# Nanobody design against a RelE/ParE family toxin

The target was a bacterial type II toxin-antitoxin system RelE/ParE family toxin: MTPRYRVEFTRSARKEFERLPAKFRSKVIEALTLLSVNPYSELLQIKKLRGEEHLFRVRLRDHRVVYEIRDKTLVVTVIKIGHRREVYRR

Starting nanobody, numbered sequentially along the chain: DVQLVESGGGSVQAGGSLRLSCAASGRTFSLNAMAWFRQAPGKEREFVVAIYVNIGIRSYADSVKGRFTISVDNAKDTVYLQMNSLKPEDTAVYYCAAGGGFSFEESKMQYWGLGTQVTVSS

Co-folded model of the target and the binder:
């Protein structure tokens, strides 16, 4: 598989990723690899965030990853990684 | 172990460009994160940009996003930093750093180069 999109972390998403348990970091990496090939992949549980034109989230078990897709520059920016319950608190 | 050697530093006028290289040698298969940090005189060393080299995921400091681009040549075990639209505040010694874990934090970097000077004149 050849990536079409460059994947980036924001500073906050990077710190959230680093705090994840190792097994879950692997699942996040697998999901991000799929997003780099097709950020609209049907292989992932993706939903567009209401009210945000370019924001999406993918659900990975008890966590979700919020990301932005910029089709003109072919970049996926990971904005937030967190437990479902923590996302509601913040 | 791993050795990191930076090159490509120099002097340039504001608005100009430079390309830094960081060549890694030794047990490079154990590396996962590679990063650039910089330190201006009288200031603390600060994060500039990093990449998880095996998966291509990048993170940029806000002050350089859109102007700096990190890339990797896996065949040469070399990481590049393309610096465009340089400003006087980019003047610093630039350090290449690397580690085997999933962290871009300065304290988690296991290997460091000696640095290369970048000077941006008004």
């Amino acid at each position: 598989m050849t990536p079409r999109y460059r994947v980036e972390f924001t500073r906050s998403a990077r710190k959230e990723f680093e705090r994840l348990p190792a097994k879950f970091r692997s699942k996040v990496i697998e999901a991000l690899t799929l997003l780099s090939v097709n950020p609209y992949s049907e292989l992932l549980q993706i939903k567009k965030l209401r009210g945000e034109e370019h924001l999406f989230r993918v659900r990975l078990r008890d966590h979700r990853v919020v990301y932005e897709i910029r089709d003109k520059t072919l970049v996926v920016t990971v904005i937030k990684i967190g437990h479902r319950r923590e996302v509601y608190r913040r | 172990d791993v050795q990191l050697v930076e090159s490509g530093g120099g002097s340039v006028q504001a608005g100009g460009s430079l390309r830094l290289s960081c060549a890694a040698s030794g047990r490079t298969f154990s590396l996962n994160a590679m990063a650039w940090f910089r330190q201006a005189p009288g200031k603390e060393r600060e994060f500039v940009v990093a990449i998880y080299v095996n998966i291509g995921i990048r993170s940029y400091a806000d002050s350089v996003k859109g102007r700096f681009t990190i890339s990797v040549d896996n065949a040469k075990d070399t990481v590049y930093l393309q610096m465009n639209s340089l400003k006087p505040e980019d003047t610093a010694v630039y350090y290449c750093a690397a580690g085997g874990g999933f962290s871009f934090e300065e304290s988690k970097m296991q290997y460091w180069g000696l640095g290369t000077q970048v000077t941006v004149s008004s």

All structures and binding changes here were predicted by computer, and none was measured in the lab.

## CDR2 at the target's strand and helix

The first mutant carried Arg58→Lys in the binder's CDR2. Arg58 lay against target Arg6, and its backbone hydrogen-bonded to the backbone of target Val7 and Phe9. The calculation disfavored the replacement and could not place the mutant reliably. Lysine keeps the charge and backbone groups, so arginine's longer reach or flat guanidinium group may have mattered.

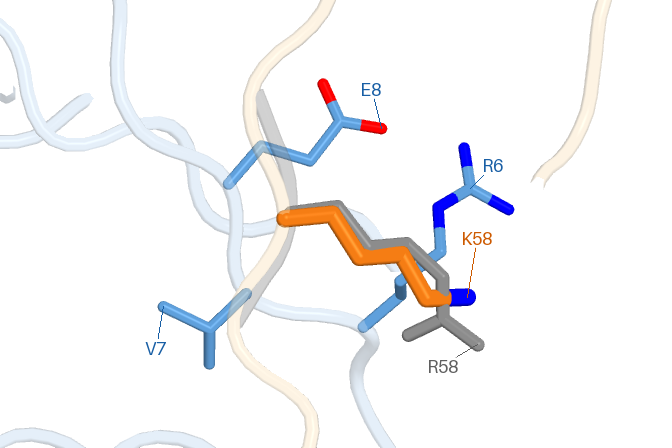
Binder Arg58→Lys near target Arg6, Val7 and Glu8, with the old side chain gray, the new one orange and target residues blue. Here and below, any dashes link polar atoms that lie close in one sampled model; the text follows the consensus of the predictions, so the two can differ.

Ile55→Val shortened a CDR2 side chain that rested on target Ile29, in a helix. This mutant was predicted to bind more tightly and became the best design so far. Valine still reached Ile29, while binder Phe102 lost contact with target Arg25. The smaller hydrophobic group may have fitted more easily, though the contacts showed no clear cause.

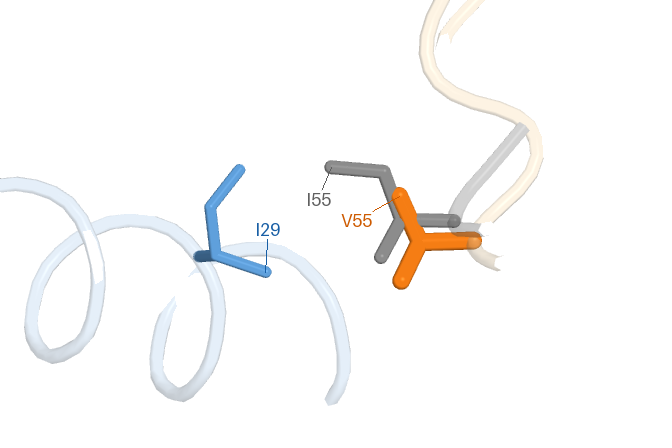
Ile55→Val beside target Ile29.

## CDR3 along the helical face

In CDR3, Phe104→Tyr added a hydroxyl to a ring that leaned on target Arg14, at a position whose backbone hydrogen-bonded to target Glu18. The result was a large predicted loss. No dependable binding mode emerged, perhaps because the site had no room for a longer aromatic side chain.

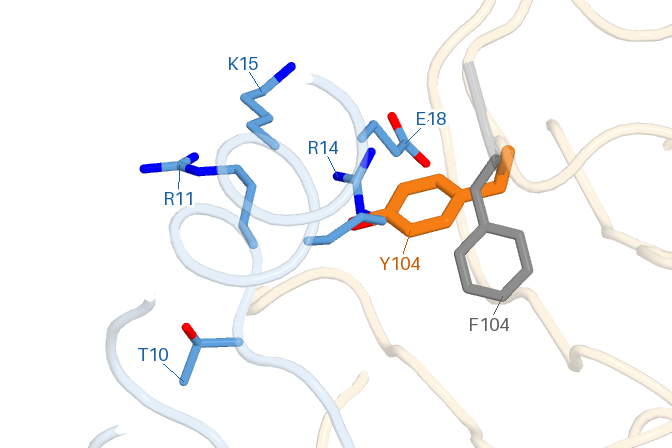
Phe104→Tyr laid onto the earlier design's pose, with target Arg11, Arg14, Lys15 and Glu18.

Next door, Ser103→Tyr enlarged a binder residue that touched target Glu18. Weaker binding was predicted. The tyrosine lay against target Arg25 and hydrogen-bonded to it, and binder Ser59 settled against target Arg14. These added contacts did not explain the loss, although a rigid ring may have been awkward for the loop.

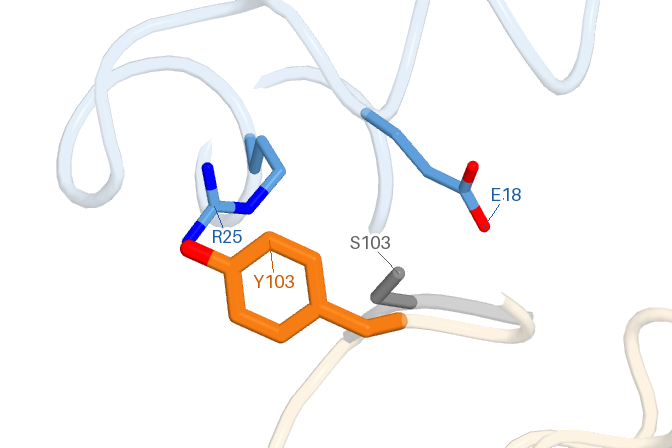
Ser103→Tyr with target Glu18 and Arg25.

Phe104→Thr exchanged the binder's ring beside target Arg14 for a small polar side chain. The calculation strongly favored this mutant, making it the best design so far. Threonine kept the backbone bond to target Glu18, nestled against that residue, and formed side-chain hydrogen bonds with both Arg14 and Glu18. Binder Tyr52 gained contact with target Phe9 and a hydrogen bond to Glu18, and binder Ile57 reached target Glu8, while Ser103 slipped away from Glu18. A compact hydroxyl probably suited these charged helix residues better than a ring, and may have let CDR2 sit closer.

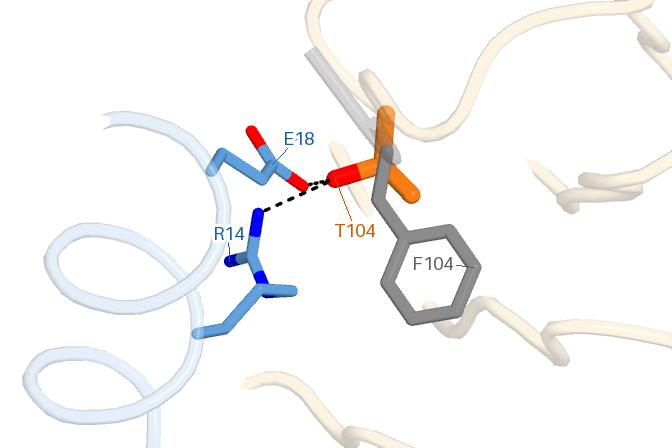
Phe104→Thr with target Arg14 and Glu18.

With Val55 and Thr104 in place, Ser103→Arg changed a binder residue that now only grazed target Glu18. It gave a predicted gain and was carried forward. Arginine also made little contact with Glu18, but binder Tyr52 now pressed against that glutamate. No salt bridge appeared, so the benefit may have come from longer-range attraction or a small adjustment of the loop.

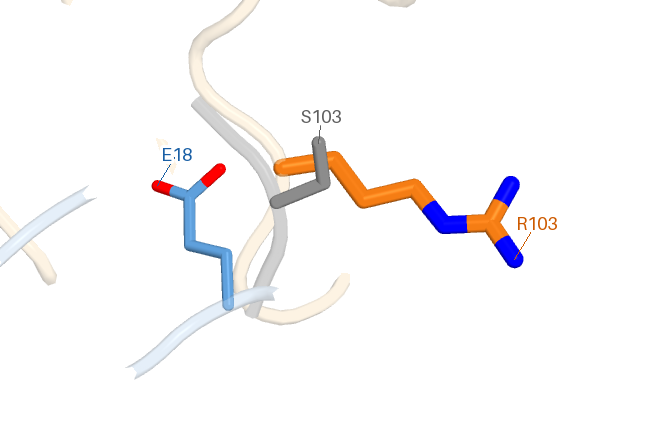
Ser103→Arg near target Glu18.

## The aromatic patch and its surroundings

Tyr52→Ile was made on the best design so far, which held Val55, Arg103 and Thr104. Tyr52, in CDR2, contacted target Phe9, Phe17 and Glu18 and hydrogen-bonded to Glu18. The mutant was predicted to bind far more weakly, and its position on the target was uncertain. Isoleucine is hydrophobic, but it probably could not span both phenylalanines, and it has no hydroxyl for the glutamate.

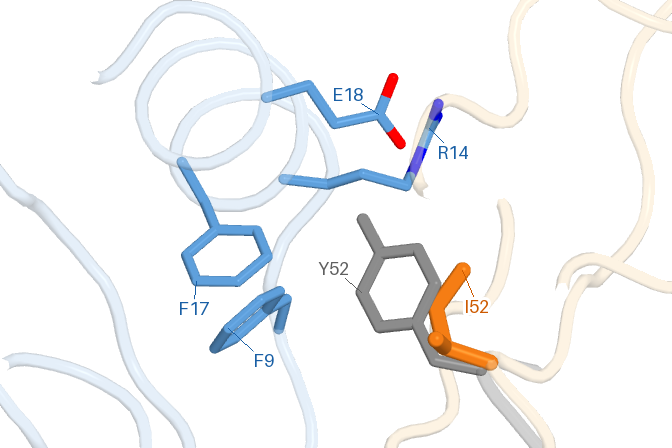
Tyr52→Ile laid onto the earlier design's pose, with target Phe9, Arg14, Phe17 and Glu18.

Ile57→Leu moved the branch point of a CDR2 side chain that sat on the target's strand at Val7 and Phe9. A large predicted loss followed. Leucine kept Phe9 but touched Phe17 in place of Val7. Since the isomers are similarly hydrophobic, shape was the likely cause, with isoleucine fitting the strand better.

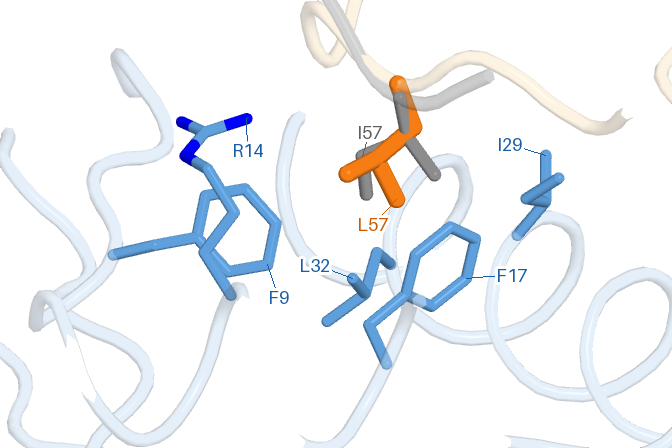
Ile57→Leu with the old binder laid onto the new pose, showing target Phe9, Phe17, Ile29 and Leu32.

Thr104→Phe restored the starting residue where the binder's threonine hydrogen-bonded to target Arg14 and Glu18. The reversal was strongly disfavored by the calculation. The ring leaned on Arg14 again, and of this position's hydrogen bonds only the backbone one to Glu18 survived. Binder Tyr52 left target Phe9 and Glu18 for Ile29. Like charges also drew close, binder Arg103 to target Arg25 and binder Glu105 to Glu18. This supported the idea that a small polar residue at 104 helped seat the surrounding interface.

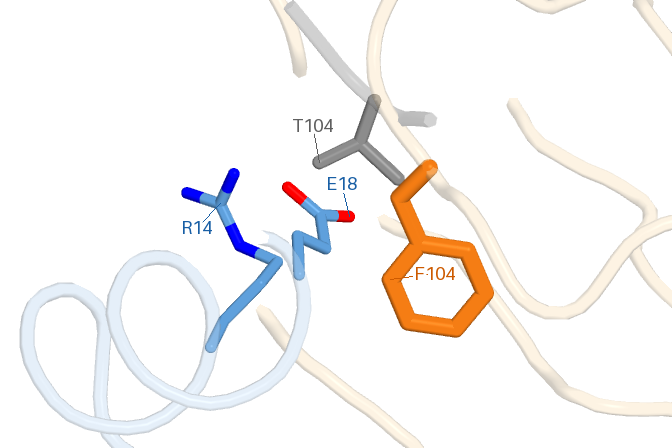
Thr104→Phe with target Arg14 and Glu18.

Tyr52→Asn put a short amide in place of the binder's ring against target Phe9, Phe17 and Glu18. Predicted binding fell sharply, and no trustworthy complex was obtained. Asparagine can form hydrogen bonds, but it was probably too short to reach Glu18 and too polar to cover the phenylalanines.

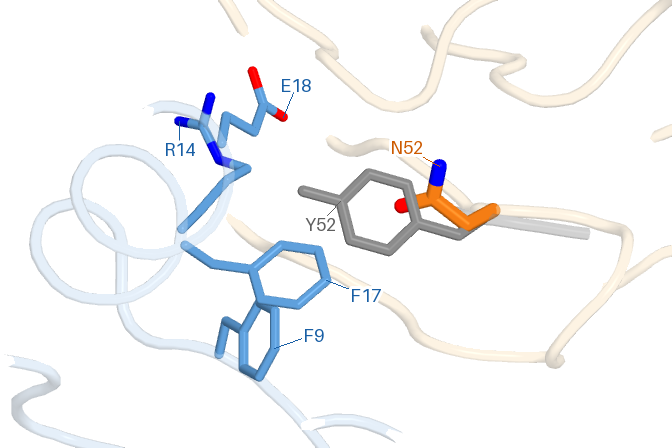
Tyr52→Asn laid onto the earlier design's pose, with target Phe9, Arg14, Phe17 and Glu18.

Gly99→Thr added a side chain at a CDR3 position with no consistent target contact. This mutant was predicted to bind much more weakly. Threonine also stayed clear of the target. Binder Arg103 moved against target Glu18, while binder Tyr52 no longer pressed on Glu18 and Ser59 no longer pressed on target Phe9. The effect was presumably indirect, as glycine permits tight spacing and backbone angles that threonine does not.

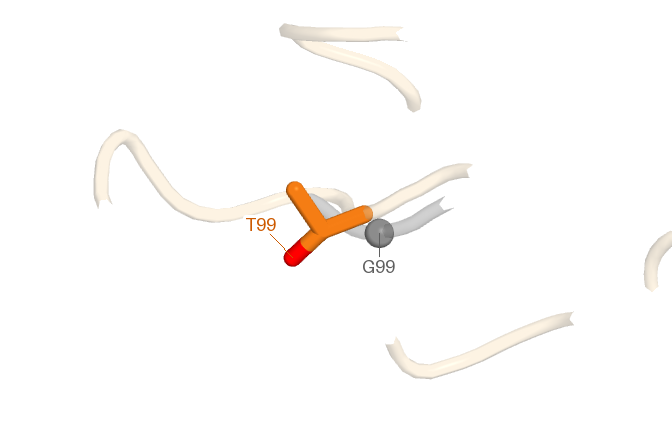
Gly99→Thr, with no target residue close enough to be drawn.

Phe102→Tyr added a hydroxyl to the CDR3 ring that, in the best design so far, lay against target Phe17 and Arg25. Predicted binding was essentially unchanged, and Phe102 was retained. Tyrosine made the same contacts with no new hydrogen bond, suggesting that the ring did the work.

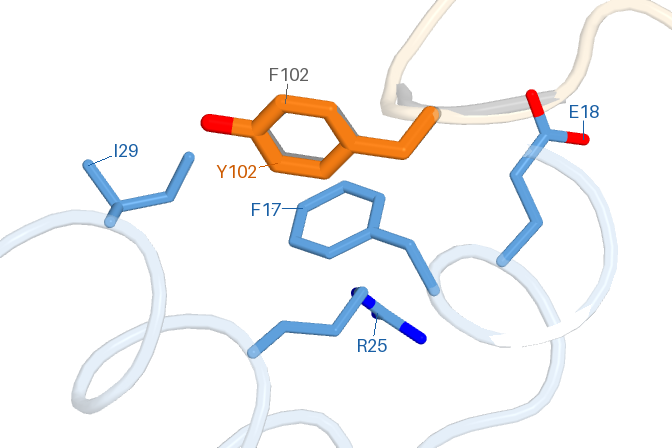
Phe102→Tyr with target Phe17, Glu18, Arg25 and Ile29.

## CDR2 around target Phe9

Tyr52→Arg brought a positive charge to the binder position that touched target Phe9 and Phe17 and hydrogen-bonded to Glu18. The calculation heavily disfavored it and left the docking unresolved. Arginine could in principle pair with Glu18, but a flexible charged chain was probably a poor cover for the aromatic patch, especially with target Arg14 nearby.

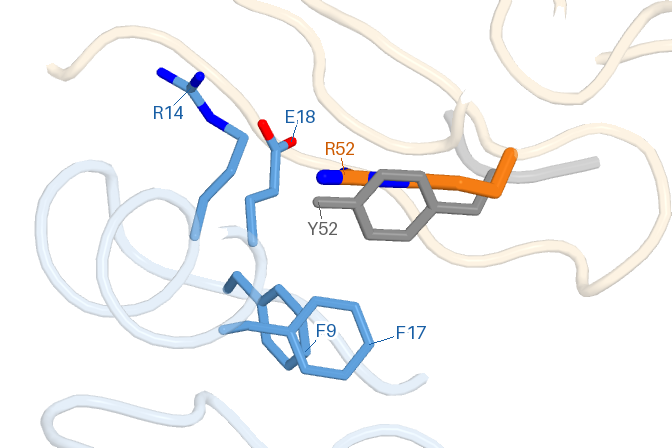
Tyr52→Arg laid onto the earlier design's pose, with target Phe9, Arg14, Phe17 and Glu18.

Tyr52→Asp placed a negative charge at the same site, facing target Phe9, Phe17 and Glu18. This was a large predicted loss, again without a credible arrangement of the two proteins. A short carboxylate would be expected to leave the phenylalanines uncovered and to repel Glu18.

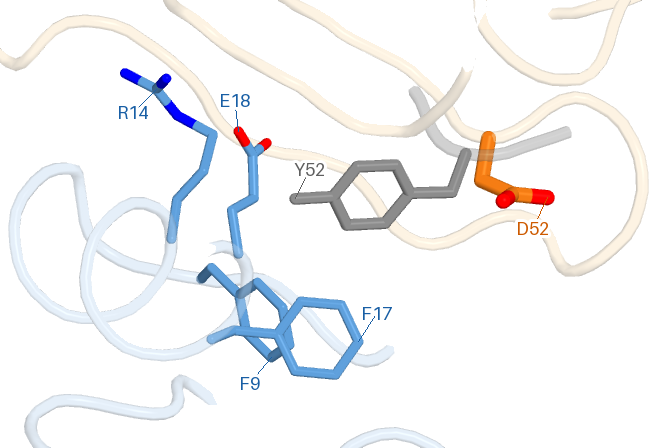
Tyr52→Asp laid onto the earlier design's pose, with target Phe9, Arg14, Phe17 and Glu18.

Tyr52→Leu offered an aliphatic side chain for the tyrosine's contacts with target Phe9, Phe17 and Glu18. Much weaker binding was predicted, and the mutant could not be positioned with confidence. Hydrophobic, polar and charged replacements had fared alike, which suggested a need for tyrosine's ring, its hydroxyl or both. These mutants did not separate those contributions.

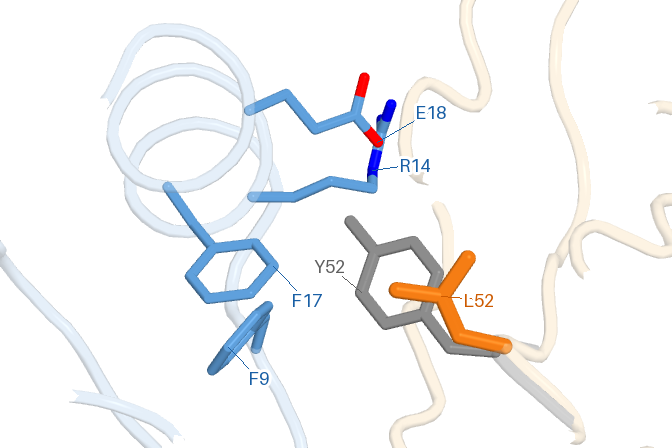
Tyr52→Leu laid onto the earlier design's pose, with target Phe9, Arg14, Phe17 and Glu18.

Ile57→Thr kept the β-branch of the binder residue on target Val7 and Phe9 but made it smaller and polar. The mutant was strongly disfavored by the calculation, and its modelled placement was unreliable. Taken with the leucine result, this implied that the site needed both isoleucine's shape and its hydrophobic bulk.

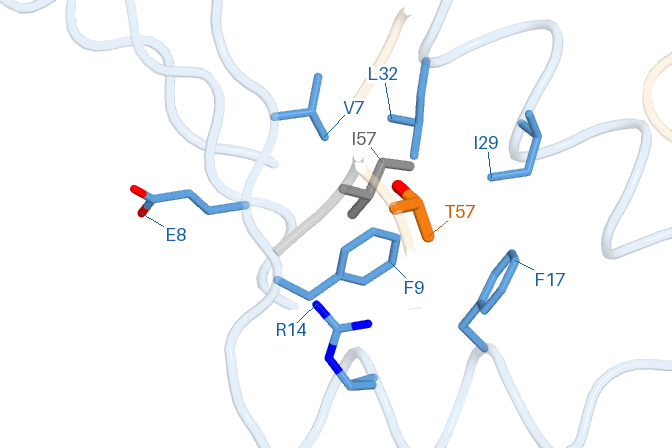
Ile57→Thr with target Val7, Phe9, Phe17, Ile29 and Leu32.

## The overall best design

The best design combined Ile55→Val, Ser103→Arg and Phe104→Thr. It had a confidently modelled interface and was predicted to bind far more tightly than the starting nanobody.

Its sequence was: DVQLVESGGGSVQAGGSLRLSCAASGRTFSLNAMAWFRQAPGKEREFVVAIYVNVGIRSYADSVKGRFTISVDNAKDTVYLQMNSLKPEDTAVYYCAAGGGFRTEESKMQYWGLGTQVTVSS

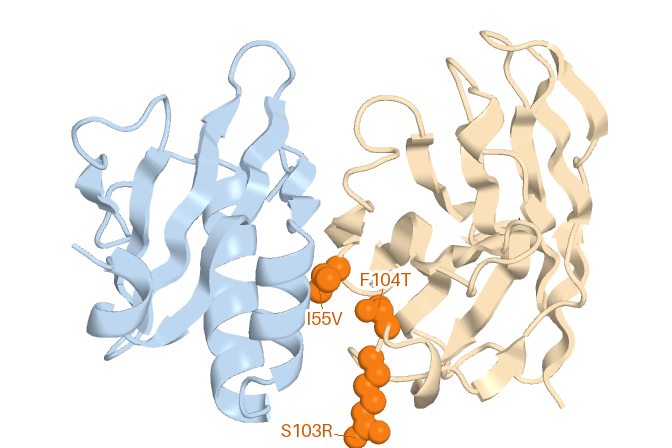
The whole final complex, with the target pale blue, the binder pale orange and the side chains that differ from the start as orange spheres.

## What the target wants from a binder

The predictions favored a binder that paired with the target's strand and covered the neighboring hydrophobic patch. Binder Arg58, preferred over lysine, made the backbone bonds to target Val7 and Phe9. Ile57 rested on those same residues, Tyr52 linked Phe9 and Phe17 to Glu18, and the compact Val55 met Ile29. Either phenylalanine or tyrosine served at 102, against target Phe17 and Arg25.

At the charged helix residues Arg14 and Glu18, the calculation favored a small hydrogen-bonding side chain, Thr104, with Arg103 beside it for less certain reasons. Binder Ser59 bonded to target Arg14 and the Phe9 backbone, and framework Phe47 and Tyr60 touched Arg14 and Glu8 respectively, but these positions were not varied.

The predictions argued against aromatic rings at binder position 104, tyrosine at 103, non-aromatic residues at 52, and leucine or threonine at 57. They also favored keeping Gly99, even though it made no lasting contact with the target.